# Designing a minibinder along a strand edge and a tryptophan loop

A tryptophan in a loop stands out in this site, which is otherwise built largely of β-strands. The target is a protein of the polyketide cyclase / dehydrase and lipid transport family, and the binder is a 70-residue miniprotein. All structures and binding effects here are computed predictions, not experimental findings.

Target sequence: MPRMPRPGAVRDRHGLTLPRGERVLAWARAADGSVVAGSRDALHAAEPDGGTLRIAWEQVEAADWDQDTGVLRVSEVGAWGSARPEHAWTFEDTGRLLELVRERVTASVLFQRHVPVAGRRGLRVIARRAPSGAAPVQWVYEYDEGLDPDDPTVRASAAAALAQAREQLGEL

Starting binder: MIEIDKNKIYFKILKGVDPDDYSPKWYKVDFKMRYNGQLYRVRGRALVRALPDNIYEISRAKFEIEPYNE

Computed backbone of the complex, before any changes:
Amino acid sequence: MPRMPRPGAVRDRHGLTLPRGERVLAWARAADGSVVAGSRDALHAAEPDGGTLRIAWEQVEAADWDQDTGVLRVSEVGAWGSARPEHAWTFEDTGRLLELVRERVTASVLFQRHVPVAGRRGLRVIARRAPSGAAPVQWVYEYDEGLDPDDPTVRASAAAALAQAREQLGEL
Amino acid sequence: MIEIDKNKIYFKILKGVDPDDYSPKWYKVDFKMRYNGQLYRVRGRALVRALPDNIYEISRAKFEIEPYNE
Repeated sequence: MPRMPRPGAVRDRHGLTLPRGERVLAWARAADGSVVAGSRDALHAAEPDGGTLRIAWEQVEAADWDQDTGVLRVSEVGAWGSARPEHAWTFEDTGRLLELVRERVTASVLFQRHVPVAGRRGLRVIARRAPSGAAPVQWVYEYDEGLDPDDPTVRASAAAALAQAREQLGEL
Repeated sequence: MIEIDKNKIYFKILKGVDPDDYSPKWYKVDFKMRYNGQLYRVRGRALVRALPDNIYEISRAKFEIEPYNE
């Protein structure tokens, strides 16, 4: 009688082990035998030696495709004092992976606009989607040098700018 | 001066921000990032405050960005 109520290890056909709630949206096999895949929230890889990798899309610093060599290069934002994590895979056929990578790396910023408050000085209003895609949109106010976020006039302008940005994105 | 996507710097800072602490705090950064094939060292600081409803205020940001060769 089997005593395993489920498979003890998640074994997809690509050798990837994904966190719960993540599904492979696109994948490709690299020349070294690695499988590289994208989910809604992250880039994943399974290496032939058993190594695994997960990089949340918002932690991708750059994704670069060299079509002459067929190399996809992905870098992460790294900690100070450490070598910056950089990953490279060579593909003959990326399937839909490259398209997904481009989409996900750029899609985390939903909106950004500079809104003047005092002459040319103002704030940049940025909306981004959190990694899970189900979490609330994050809003960032980046104030130009010389503005005080606690000044009542500045604060009123920032609130108006946010309200306008939310209307443009369809959030109330 | 090199144009680097400041959003990626801010997103790194936001990983360390307590979303339930609404006091303004200084965040120092000193890290390396690759941009258009070249490695850069990013050093600096910003004043960051979390607000209700998933809003973050960033002010007084100053970053020094320079090429870095390993």

## The helix and the paired strand

The binder's third strand pairs with target Trp139 through Tyr143, while its first helix lies across neighboring strands.

Round 1 makes N7V, K8R, F11M and A61K. Binder Asn7 hydrogen-bonds to target Gln112 and Arg124, Lys8 contacts target Val60 and Glu61, Phe11 rests on target Val109 and Arg128, and Ala61 has no steady partner. Would this be a step backward?

No, a predicted step forward, and this becomes the current lead. The pose shifts: binder Val7 meets target Val109 and Ile126, Met11 meets target Glu61 and Arg128, and Lys61 reaches target Glu142 and Tyr143. Valine plausibly suits its nonpolar neighbors, though no mutation is tested alone.

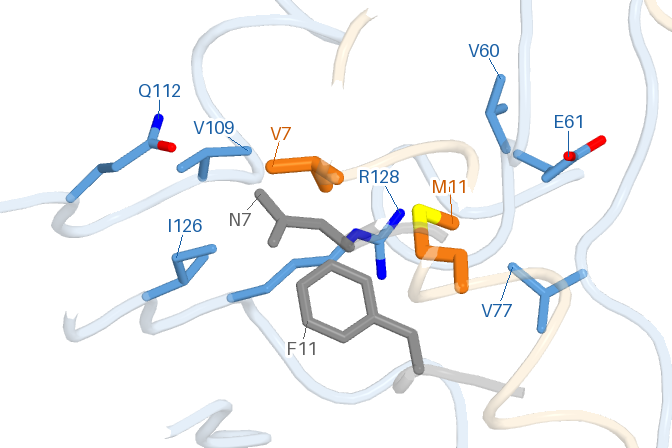
F11M and N7V near target Glu61, Val109, Ile126 and Arg128, with old side chains gray, new ones orange and target residues blue. In every panel, a dashed line is a polar contact in that particular model; the description keeps to bonds found in a majority of the models.

Round 2 tries K12N, G37D and K61R. Binder Lys12 lies near like-charged target Arg84, Gly37's backbone bonds to target Asp64, and Lys61 touches target Glu142 and Tyr143. Is the result a worse binder than the current lead?

No, it is predicted to bind about the same, and the lead stays. Binder Asp37 and Arg61 form salt bridges with target Arg73 and Glu142, respectively, but repulsion from target Asp66 may offset them.

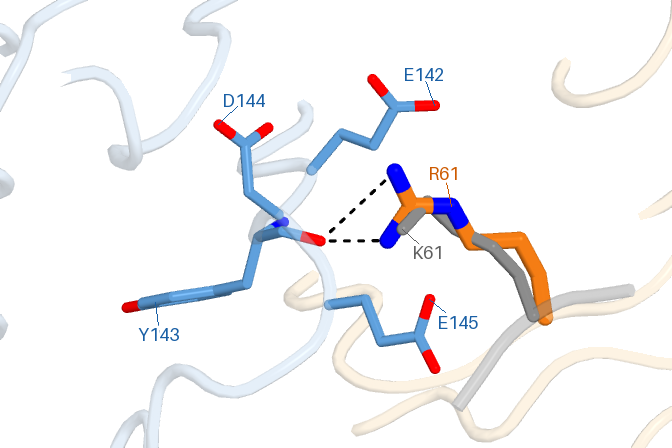
K61R beside target Glu142 and Tyr143, with the old binder laid onto the new pose.

Round 3 combines R34T, N36L, I55Y and Y56F. Binder Arg34 and Asn36 contact target Asp64, Ile55 rests against target Trp139 and Tyr141, and Tyr56 pairs with their backbone. Are these mutations harmful or helpful?

Very harmful, the prediction suggests, so they are dropped. No reliable complex emerges to explain why.

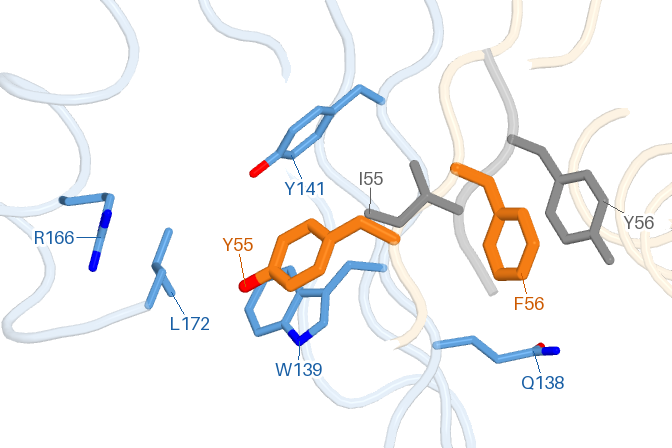
Y56F and I55Y near target Gln138, Trp139 and Tyr141.

Round 4 brings Y10L, M11R, N54A and E57K. Binder Tyr10 hydrogen-bonds to target Glu142, Met11 touches target Glu61 and Arg128, Asn54 bonds to the backbone of target Val137 and Trp139, and Glu57 lies against target Tyr141 and Tyr143. Does this set weaken the interaction?

Yes, the modelled interaction weakens greatly, and the lead holds. The binder's placement is too uncertain to assign blame.

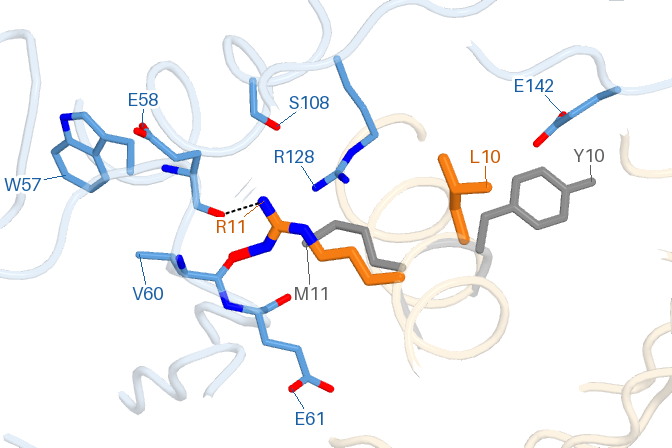
M11R and Y10L near target Glu61, Arg128 and Glu142.

## The loop entering the paired strand

Round 5 tests L14I, R49K, N54G and Y56N. Binder Leu14, Asn54 and Tyr56 all touch target Gln138, and Arg49 forms a salt bridge with target Asp150. Would this set the binder back?

Yes, predicted binding worsens sharply, and the set is discarded. No dependable pose is found; glycine and asparagine, both poor strand formers, might loosen the pairing.

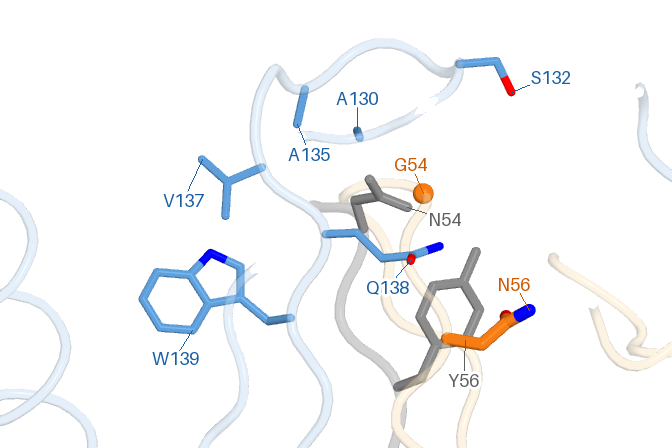
N54G and Y56N near target Val137, Gln138 and Trp139, with the variant laid onto the earlier design's pose.

Round 6 makes Y35N, N54V and I58K. Binder Tyr35 grazes target Asp64, Asn54 bonds to target Val137, and Ile58 covers target Val140 while pairing with the target strand. Does this variant bind worse than the current lead?

Yes, it is expected to bind far worse and is not kept. Its placement is unresolved, though lysine would plausibly fit poorly against nonpolar target Val140.

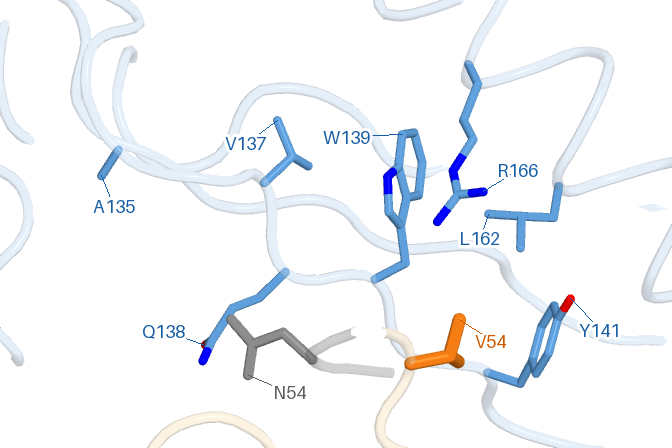
N54V near target Ala135, Val137, Gln138 and Trp139.

Round 7 introduces G16K, R34S and N54M. Binder Gly16's backbone bonds to target Trp80, the loop tryptophan, Arg34 leans on target Asp64 and Arg73, and Asn54 bonds to target Val137. Is this harmful or helpful?

Very harmful by prediction, with no trustworthy pose, so the lead remains. Every replacement of binder Asn54 fares badly, hinting that its side-chain hydrogen bond matters, but each comes with other mutations.

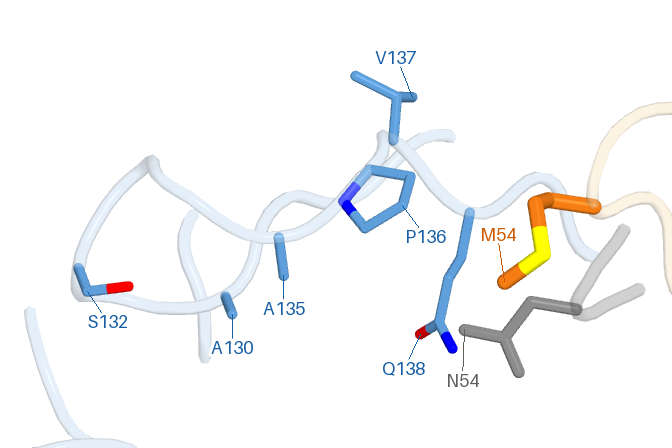
N54M near target Ala135, Pro136, Val137 and Gln138.

## Beside the target's strand tyrosines

Round 8 pairs G37Q with E57Q. Binder Gly37 bonds through its backbone to target Asp64, and Glu57 touches target Tyr141 and Tyr143. Does the pair weaken the interaction?

Yes, the computed interaction weakens, and both are dropped. In a shifted pose, binder Gln57 hydrogen-bonds to target Tyr143, but Gln37 loses target Asp64 and Lys15 loses target Trp80 and Ser82. These losses may outweigh the gain.

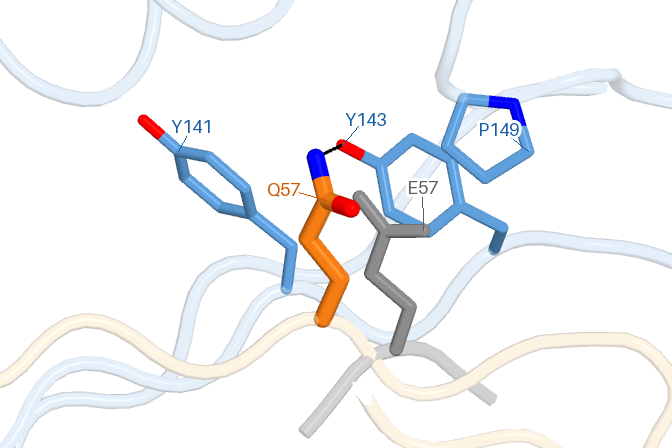
E57Q beside target Tyr141, Tyr143 and Pro149.

Round 9 tries R8Y, Y10K and E57V. Binder Arg8 brushes target Glu61 and Ala62, Tyr10 contacts target Ile126 and Glu142, and Glu57 meets target Tyr141 and Tyr143. Would this be a step backward?

Yes, a large predicted one, leaving the lead unchanged. No convincing complex is found. As in round 4, binder Tyr10 and Glu57 change together, so either loss could matter.

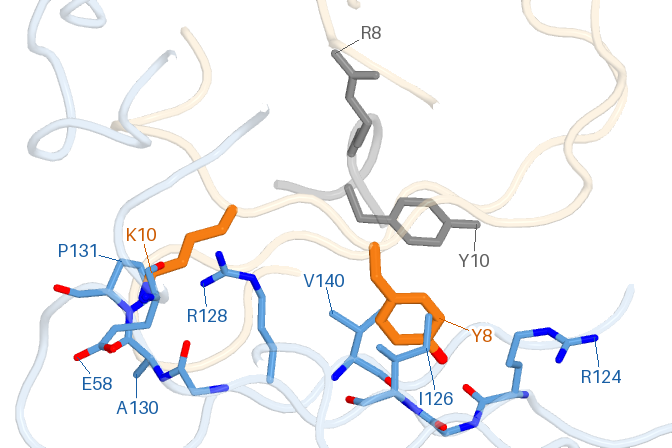
Y10K and R8Y near target Ile126, Arg128 and Val140, with the variant laid onto the earlier design's pose.

## Around the tryptophan loop

Round 10 combines K15N, Y56F and I58T. Binder Lys15 hydrogen-bonds to target Trp80 and Ser82, while binder Tyr56 and Ile58 rest on target Gln138 and Val140, respectively. Is this a worse binder than the current lead?

Yes, it is predicted to bind far worse and is set aside. Strand pairing survives, but binder Asn15 touches only target Val77, and Thr58 trades target Val140 for Glu142. Lost loop bonds may contribute.

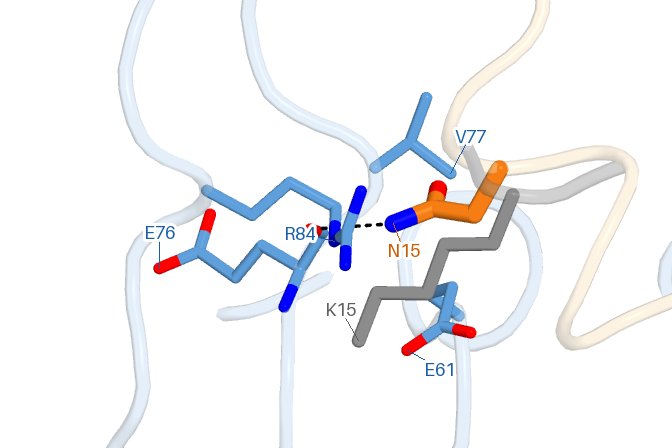
K15N near target Val77 and Arg84, with the old binder laid onto the new pose.

Round 11 tests K15R and R49Y. Binder Lys15 bonds to the target's tryptophan loop, and Arg49 pairs with target Asp150. Are these mutations harmful or helpful?

Harmful, according to the prediction, and neither is kept. Binder Arg15 bonds to the backbone of target Val77 and Ser82 but presses against target Arg84, and Tyr49 only skims target Asp150. Charge repulsion and the lost salt bridge are both plausible causes.

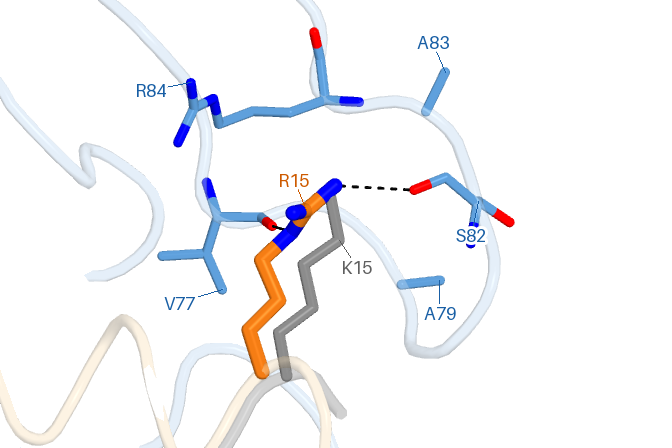
K15R near target Val77, Ser82 and Arg84.

Round 12 makes D18S and Y56R. Binder Asp18 lies against target Trp80, and Tyr56 against target Gln138. Does this weaken the interaction?

Yes, the modelled interaction weakens, and the lead stands. Binder Ser18 hardly reaches target Trp80, while Arg56 keeps its backbone pairing but leaves target Gln138. Reduced packing may be responsible.

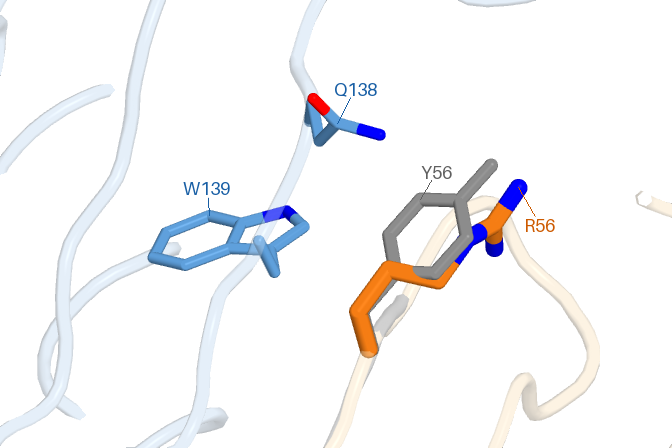
Y56R beside target Gln138 and Trp139.

Round 13 brings K15E and I58V. Binder Lys15 bonds to target Trp80 and Ser82, and Ile58 covers target Val140. Would this set the binder back?

No, predicted binding improves, making this the current lead. Binder Glu15 bonds to target Gly78's backbone and forms a salt bridge with target Arg84. Binder Val58 preserves strand pairing, and Arg8 gains a salt bridge with target Glu61. Better charge matching may explain the gain.

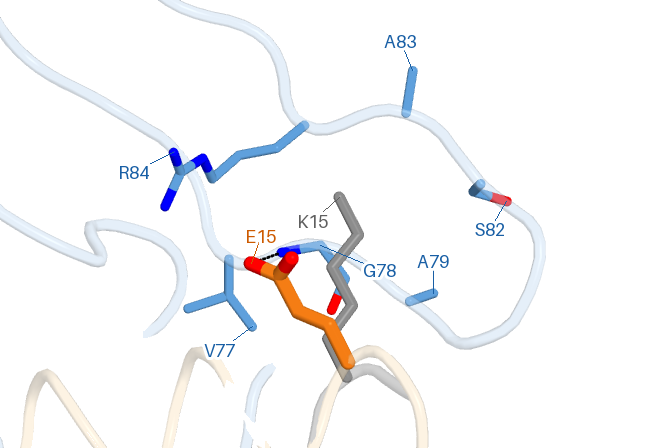
K15E near target Gly78, Ser82 and Arg84.

Round 14 introduces K12E, E15K and F31L. Binder Lys12 sits near target Arg84, Glu15 pairs with that arginine, and Phe31 has no steady partner. Does this variant bind worse than the current lead?

No, it is expected to bind far better and takes the lead. Binder Glu12 lightly contacts target Trp80 and Arg84, and Leu31 settles against that arginine. Restored binder Lys15 bonds to target Val77's backbone and lies along target Ala79 and Trp80. An acid at binder position 12 may balance target Arg84 while lysine fits the loop, though the contributions cannot be separated.

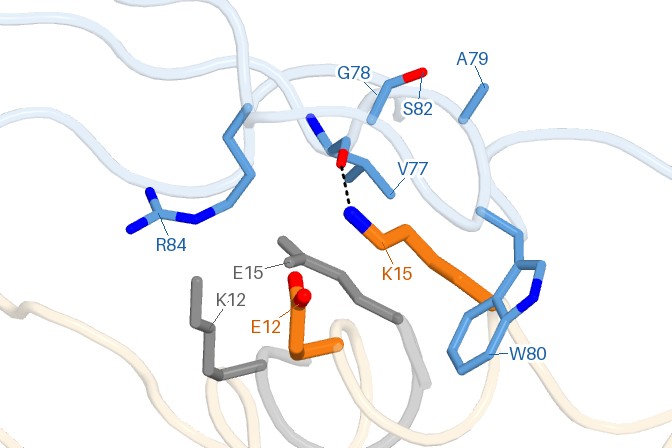
E15K and K12E near target Val77, Trp80 and Arg84.

Round 15 tries E12I, K15L, Y35R and E57L. Binder Glu12 and Lys15 contact the target's tryptophan loop, Tyr35 grazes target Asp64, and Glu57 touches target Tyr143 and Pro149. Is this harmful or helpful?

Very harmful, as computed, so the set is dropped. Binder Ile12 and Leu15 both meet the loop, but the hydrogen bond to target Val77 disappears. Binder Leu57 moves to target Tyr141, and Arg49 loses its salt bridge. Nonpolar contact apparently cannot replace these polar interactions.

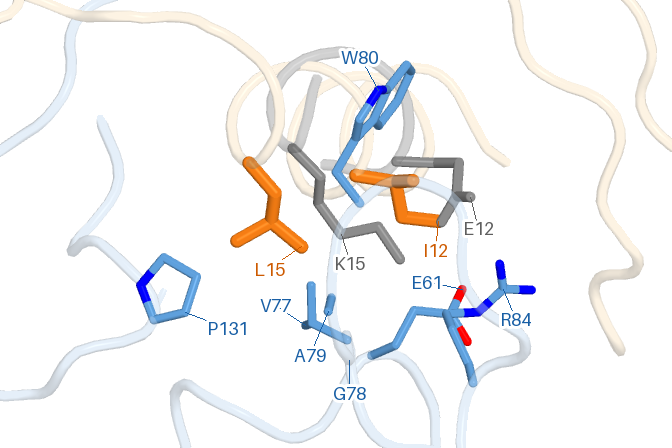
K15L and E12I near target Val77, Ala79, Trp80 and Arg84.

## The whole interface

The best design comes from round 14 and is predicted to bind far better than the start. It carries N7V, K8R, F11M, K12E, F31L, I58V and A61K.

Final binder: MIEIDKVRIYMEILKGVDPDDYSPKWYKVDLKMRYNGQLYRVRGRALVRALPDNIYEVSRKKFEIEPYNE

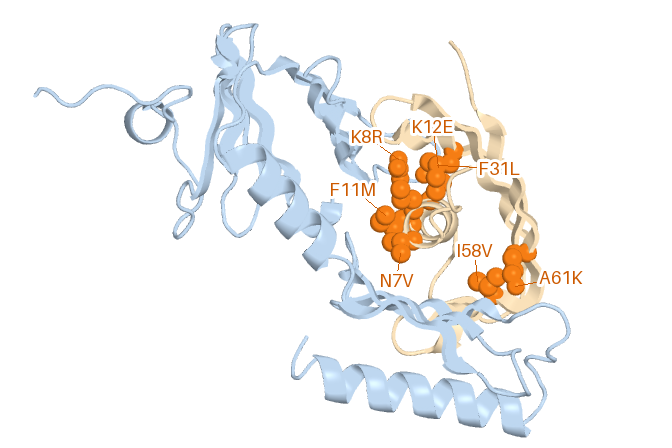
The final complex, with the target pale blue, the binder pale orange and side chains that differ from the start as orange spheres.

Because mutations always come in groups, preferences at single positions are inferences. The predictions favor a binder whose residues 54 to 58 pair with target Trp139 through Tyr143, with asparagine at 54, isoleucine at 55, tyrosine at 56, glutamate at 57 and a branched nonpolar side chain at 58. On the binder's helix, they favor small nonpolar Val7 against target Val109 and Ile126, positive Arg8 beside target Glu61, and Tyr10 bonding to target Glu142.

At the target's loops, they favor binder Lys15 along target Trp80, a binder acid and Leu31 near target Arg84, and binder Arg49 opposite target Asp150. They disfavor designs that replace binder Asn54 or Tyr10, put positive charges at binder positions 56 to 58, or trade the polar loop contacts for nonpolar packing alone.